User: An arginine on a target loop, ringed by acidic side chains from the binder, marks this site. The target is a bacterial 2Fe-2S iron-sulfur cluster binding domain-containing protein, and the design is an 89-residue minibinder.

Target sequence: MGDITLTMNGAAISGREGMTILEVARENGIDIPTLCYLKELTPIGACRLCVVEVEGSRMLVGSCHTPIAPGMVIQTHSPKVLEVRRVLIELMMASHPDSCIVCEAANCCELRMRATDLEVGLPRFRTRLRYFPLEDENSNIIRDMSKCILCRRCVTACYNTEGKKMFSLAYRGFESKVIYDLDKPVGSDETCRDCDTCISLCPTGALRQPIKFGQRKKGPVLYVKG

Starting binder: SRRRELIRRIIRLLIEMLRDHRSGGDGYYYAEKKAEIREVAEELFDLAEEDDDDENDILADIVVIVLDYFQDPQLLYNLAPYLRRKINN

Predicted structure:
Amino acid sequence: MGDITLTMNGAAISGREGMTILEVARENGIDIPTLCYLKELTPIGACRLCVVEVEGSRMLVGSCHTPIAPGMVIQTHSPKVLEVRRVLIELMMASHPDSCIVCEAANCCELRMRATDLEVGLPRFRTRLRYFPLEDENSNIIRDMSKCILCRRCVTACYNTEGKKMFSLAYRGFESKVIYDLDKPVGSDETCRDCDTCISLCPTGALRQPIKFGQRKKGPVLYVKG
Amino acid sequence: SRRRELIRRIIRLLIEMLRDHRSGGDGYYYAEKKAEIREVAEELFDLAEEDDDDENDILADIVVIVLDYFQDPQLLYNLAPYLRRKINN
């Protein structure tokens, strides 16, 4: 065990050997945004919002999976980092439905919150939206794949938290998507009847509960958003 | 300009990669195209350093980030129209 001293945003800070840049930043109240990260689980690395500048590196470095080293000099919110994050959010939103006003998840959608935080407006280009029929055949899980950002939180959490392999990344290339079981209706397996782990961790409105009268269901907090 | 030439080359390589991917091409062609795009991005980094131009540096970072950690094919698909807007700068 040893303390590692580094510089982050001009301030000397310390962390323990084996910590990532993201972990040290968050322990010190520095909010590096993520969309795919789940605390205590292996970093997924899908969203790349967590990139930071490290002195001596030509390219931006992913903070969620890069361990700290003595003497690192890091900028987490430089103009360059912020602009890269804005563009990444813009690219994600270009394929996302333009219906936040009517979206049931609007008040808890992490993509919308990050777009607001980074002052990202409407995408300045149009791209073809992929059509996906609403998956609402199960009484506990609704999925709208048009809102999926392929962060893979549901894949990781279902396996690592529940010990189940109900979600996986399937197909190739542009046809890639998260499937449920062998492409069965989402939530159709008996073990999903009372499980809401994937719903509670989805960063957008892609996975949600059906609205039930007199009931508000929120799973246990097994992750830290952000 | 050199900037426009580099961006056009990235767009062409992206389109070729996306077409081959949809036709069931093997991983060799896909990896080869990613390497070619990465080389063009390095030239864009070089241009940014020569000109002290933050825009080209940011553009190169975005290309590399989307390519090297591509987990969402829709981001790769969206990269081409984004880059087309940048040609007109």

How do they fit together?

Reply: The structures and binding effects described here all come from computer prediction, not from experiment. That arginine is target R58, which forms salt bridges with E42, D46 and E49 on binder helix 2. Helix 3 lies against target M59, L60, K80, V84, V87 and L88, while helix 4 reaches target L91, S95, F125 and F174.

User: Binder L79, in helix 4, only grazes target L91. How would you characterise the impact of L79->F on the bound state?

Reply: The bound state is predicted to be destabilised, so the parent sequence, meaning the best design so far, stays as it is. F79 merely brushes target V87 and L91. Helix 3 gains contacts, but binder D72 and L75 lose their packing on target L150 and M92, and binder N78 loses its hydrogen bond to the target L91 backbone. The larger ring may shift how the helices sit.

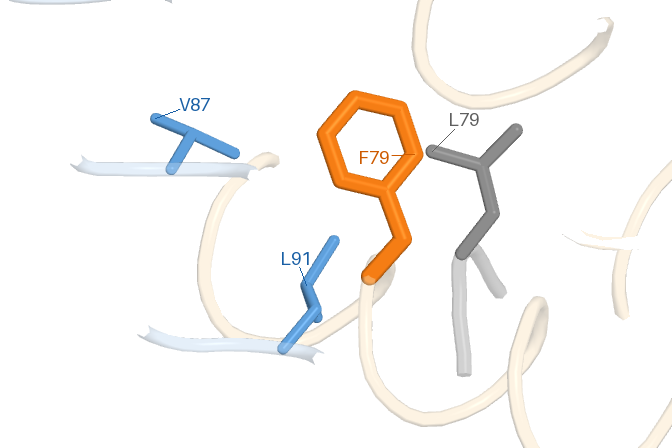
L79->F beside target V87 and L91, with the old side chain gray, the new one orange and target residues blue. These views use one predicted model apiece and draw its polar contacts as dashes; the text follows the consensus of the predictions, so the two can differ.

User: Binder R85, in helix 4, rests on target R124 and hydrogen bonds to its backbone, bringing like charges close. Should R85->E go into the affinity-maturation round?

Reply: Optional; predicted binding seems unaffected, and R85 stays. E85 has only glancing contact with target R124 and F125. Relief from charge repulsion may offset the lost packing and hydrogen bond.

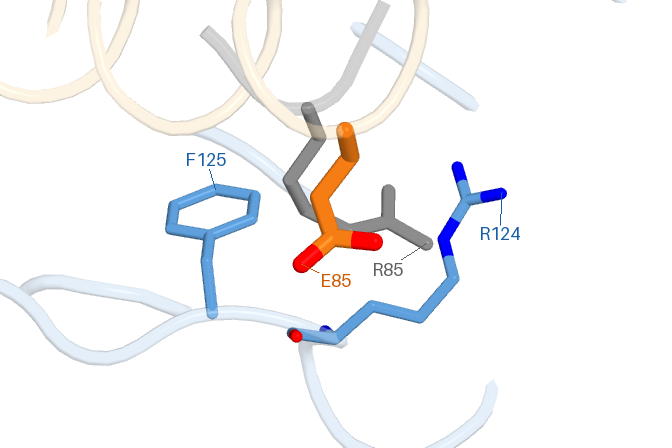
R85->E with target R124 and F125.

User: Binder G27, in helix 2, has no lasting target contact, and P81, in helix 4, leans on target F125. Rate G27->Y with P81->Q as a modification to binding.

Reply: Beneficial, most likely, according to the prediction, and this variant becomes the parent sequence. Q81 still meets target F125, and Y27 finds no steady partner, so the contacts do not explain the gain. Replacing glycine and proline could steady the helices, but neither substitution can be credited alone.

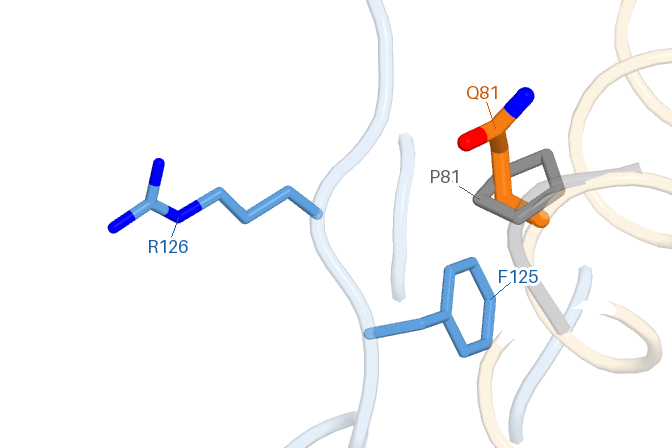
P81->Q with target F125 and R126.

User: Binder D57, in helix 3, forms a salt bridge with target K80. What does D57->N do to the bound state?

Reply: The modelled bound state is essentially unaltered, so D57 remains. N57 hydrogen bonds to target K80, suggesting that a neutral polar partner serves this lysine about as well as a charged one.

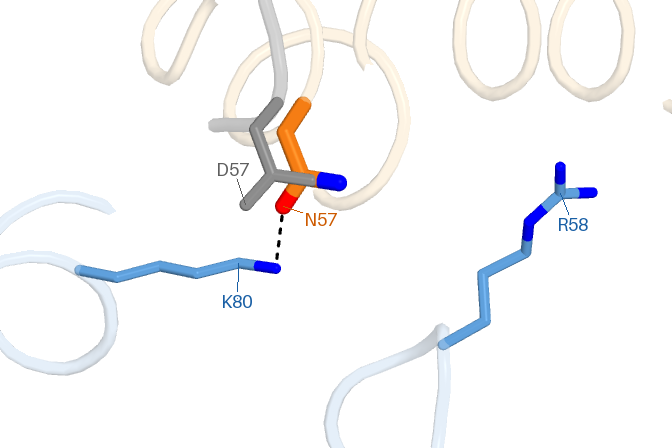
D57->N with target R58 and K80.

User: Binder D61, in helix 3, also pairs with target K80, and it touches target L60 and hydrogen bonds to its backbone. Should D61->G go forward?

Reply: Optional; computed binding is about the same, and the parent sequence is kept. G61 gives up all those contacts. Perhaps the aspartate's interactions only just repay the cost of stripping water from its charge.

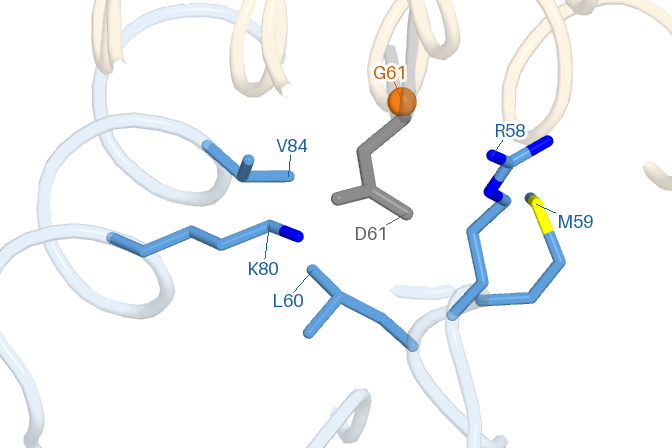
D61->G with target R58, M59, L60, K80 and V84.

User: Binder H21, in a loop, touches target G173, while Y82, in helix 4, lies against target V87, L91 and F125. Rate H21->Y together with Y82->K.

Reply: Most likely harmful to predicted binding, so neither is kept. Y21 still touches target G173, and K82 retains the tyrosine's neighbours while adding a salt bridge to target E90. A lysine may cover this hydrophobic patch less well than an aromatic ring, though the variant does not separate the two substitutions.

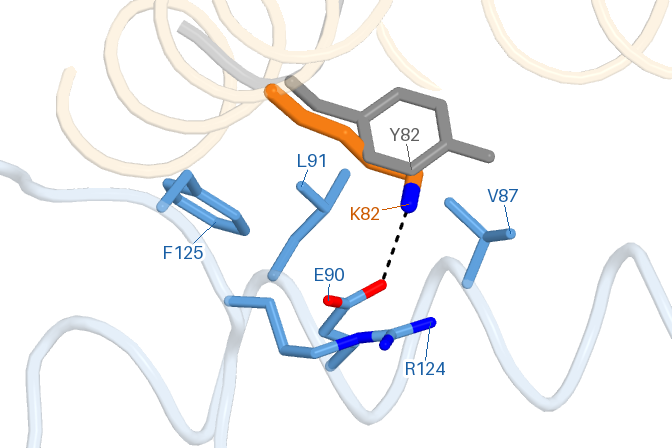
Y82->K with target V87, E90, L91, R124 and F125.

User: Binder I62, in helix 3, nestles against target V84 and V87. How does I62->F affect the bound state?

Reply: It is predicted to be destabilised, and I62 stays. F62 keeps target V87 but loses V84, and binder I58 comes away from target E83. The ring is probably too bulky for the close fit between these helices.

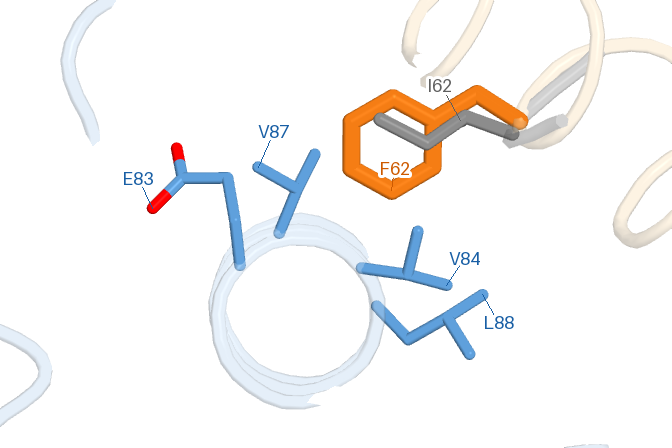
I62->F with target E83, V84, V87 and L88.

User: Binder D61 still engages target L60 and K80. Should D61->Q go into the affinity-maturation round?

Reply: Yes; it seems to boost predicted binding, and it joins the parent sequence. Q61 gives up the salt bridge, but hydrogen bonds to the backbones of target R58 and L60 and lies along M59 and L60. A neutral amide plausibly satisfies this loop without the cost of burying a charge, whereas glycine removes the charge and offers nothing in return.

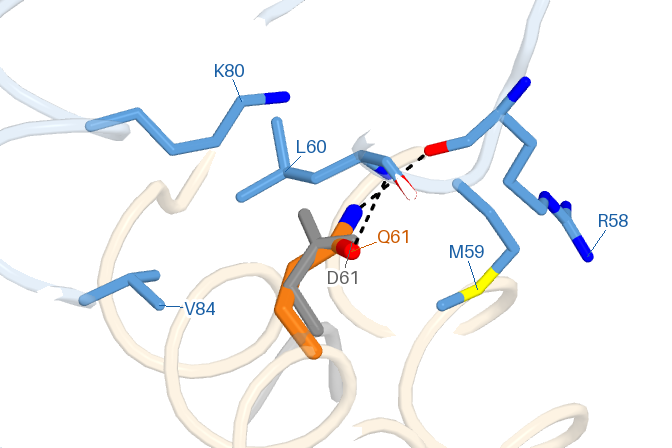
D61->Q with target R58, M59, L60, K80 and V84.

User: Binder Y30, in helix 2, contacts target F174. How do you rate Y30->M?

Reply: Neutral, most likely, in the prediction, so Y30 is retained. M30 has no persistent target contact. New packing elsewhere, including binder I58 on target V84 and binder F70 on target C47, may compensate.

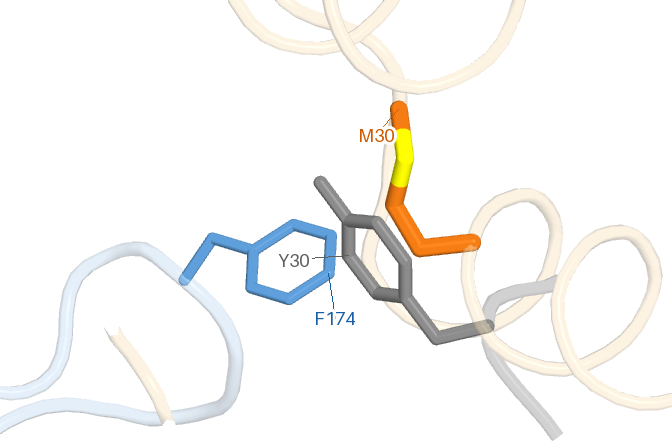
Y30->M with target F174.

User: Binder G24 sits in a loop with no steady target contact. What is the impact of G24->E on the bound state?

Reply: The computed bound state is about as stable as before, and G24 stays. E24 does not engage the target either, which probably explains the indifference, despite some added packing elsewhere.

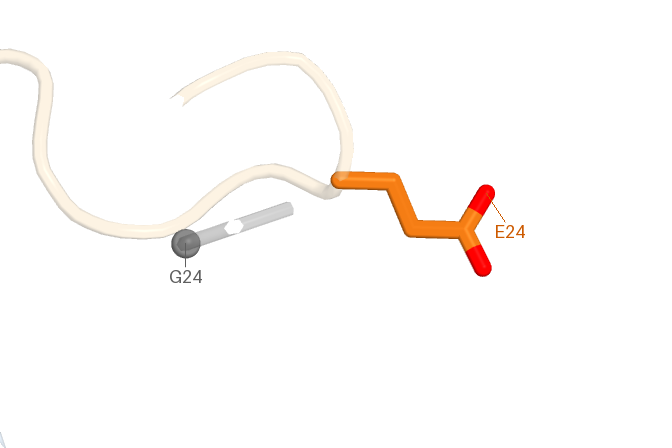
G24->E, with the old binder laid onto the new pose and no target residue near enough to draw.

User: Binder E42, in helix 2, forms a salt bridge with target R58. Does E42->D belong in the maturation round?

Reply: It is optional; modelled binding seems unaffected, and E42 remains. The shorter D42 scarcely reaches target R58. Binder D46 and E49 still pair with that arginine, which may make this bridge dispensable.

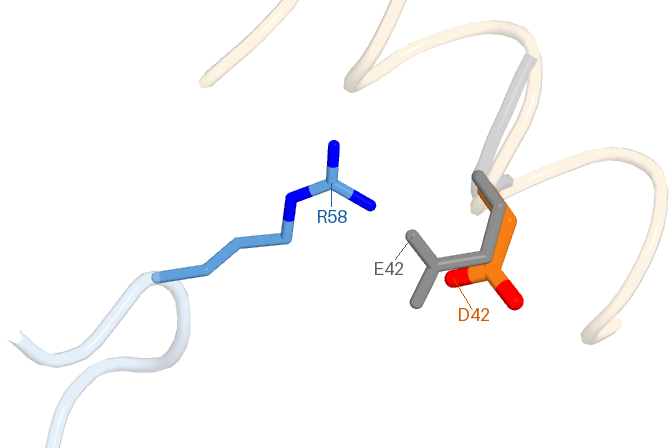
E42->D with target R58.

User: In helix 3, binder Q61 holds the target backbone at R58 and L60, and Y69 rests on target R48. Rate Q61->N combined with Y69->Q.

Reply: Most likely neutral for predicted binding, so the parent sequence stands. N61 keeps the packing and backbone bond at target L60 but loses R58 and M59, while Q69 has no steady partner. An uncharged amide reaching target L60 may be what matters at binder position 61, although the paired substitutions could mask each other.

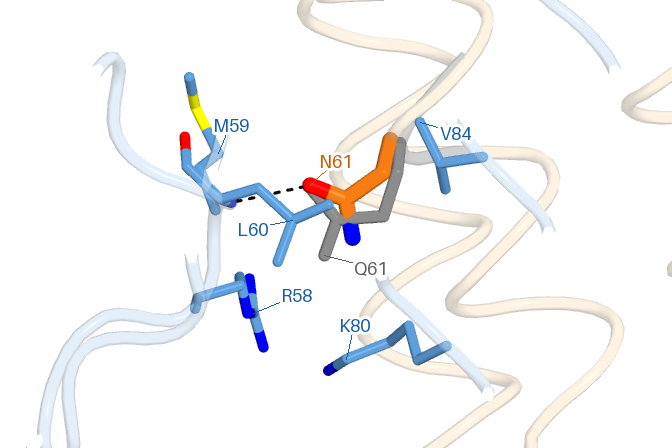
Q61->N with target R58, M59, L60, K80 and V84.

User: Binder P73, at the start of helix 4, touches target F174. How would you characterise the bound state after P73->Y?

Reply: It is predicted to be largely unaltered, and P73 is kept. Y73 meets the same target phenylalanine, so the larger aromatic side chain apparently adds little to what proline provides.

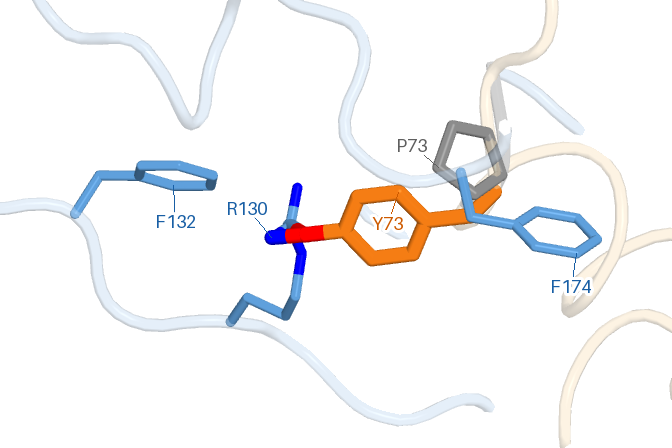
P73->Y with target R130, F132 and F174.

User: Binder I62 sits against target V84 and V87, and Q74, in helix 4, hydrogen bonds to target S95, T127 and the R128 backbone. Should I62->V with Q74->N go forward?

Reply: Optional; expected binding hardly moves, and neither is adopted. V62 retains both target valines, consistent with a compact branched side chain fitting here. The shorter N74 loses its hydrogen bonds and only skims target S95, R128 and R130. Those bonds may contribute little, or other changes may offset their loss.

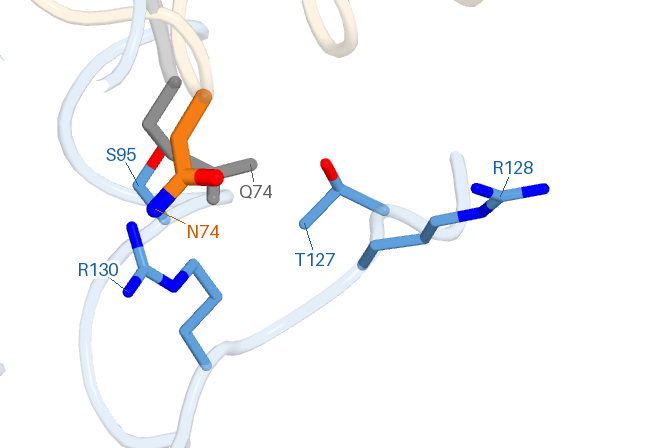
Q74->N with target S95, T127, R128 and R130.

User: Binder I62 contacts those same valines, and V64, also in helix 3, touches target M59. Rate I62->F with V64->A.

Reply: Harmful, most likely, and by a large predicted margin, so both are dropped. F62 still reaches target V84 and V87, and A64 still touches target M59, but binder M17, Y30 and L76 all lose target F174. Extra bulk at one position and less at the other may tilt the binder. The loss exceeds that of I62->F alone, but the parent sequence now carries Q61, so the difference cannot be assigned cleanly to V64->A.

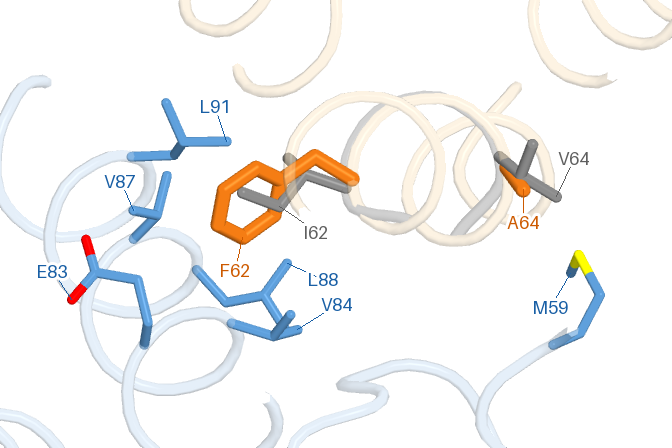
I62->F and V64->A with target M59, E83, V84, V87, L88 and L91.

User: Binder G24, in its loop, still lacks a target partner. How does G24->H affect the bound state?

Reply: The modelled bound state is effectively unchanged, and G24 remains. Like glutamate, histidine makes no lasting contact here, so this position probably lies too far from the target to matter much.

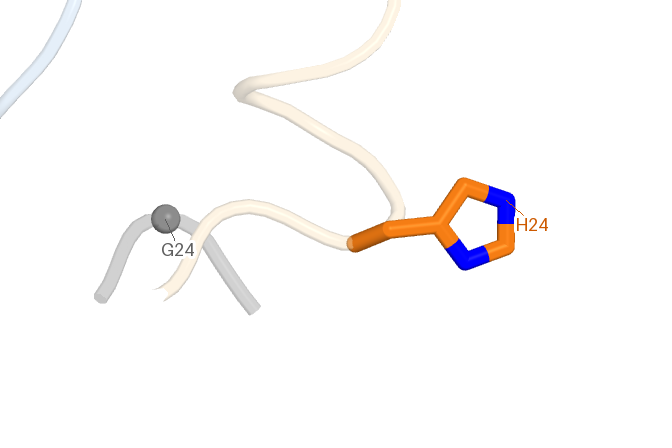
G24->H, with the old binder laid onto the new pose and no target residue near enough to draw.

User: Which design is best overall?

Reply: The variant carrying G27->Y, D61->Q and P81->Q, which is predicted to bind far better than the starting binder and has a confidently modelled interface.

Its sequence: SRRRELIRRIIRLLIEMLRDHRSGGDYYYYAEKKAEIREVAEELFDLAEEDDDDENDILAQIVVIVLDYFQDPQLLYNLAQYLRRKINN

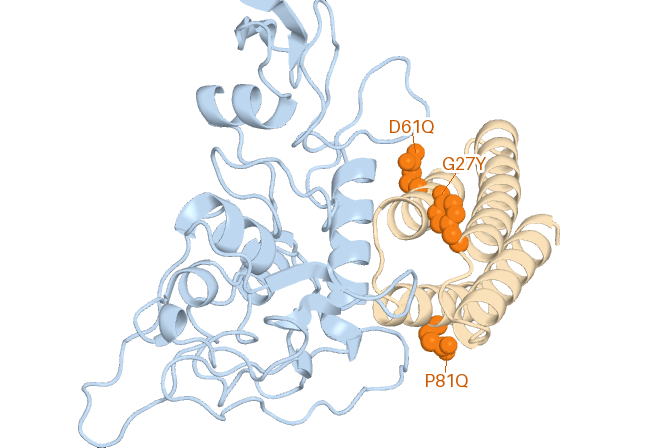
The whole final complex, with the target pale blue, the binder pale orange and side chains that differ from the start as orange spheres.

User: What does this target want from a binder?

Reply: The predictions favor a neutral amide at binder position 61, hydrogen bonding to the target backbone around L60. They favor a compact branched residue at 62 against target V84 and V87, and probably an aromatic at 82 over target V87, L91 and F125. Binder Y27 and Q81 are favored as a pair, possibly for helix stability.

The best design also keeps acidic residues around target R58, binder F45 and V64 on target M59, binder N78 bonded to target S95 and T127, and hydrophobic cover on target F174, though most of these are not tested singly. Individual salt bridges from binder positions 42 and 57 look negotiable, and the substitutions at 24, 30, 73 and 85 make little predicted difference.

The predictions argue against phenylalanine at binder positions 62 and 79, especially F62 alongside A64. Less certainly, they discourage trading the aromatic packing at 82 for a salt bridge.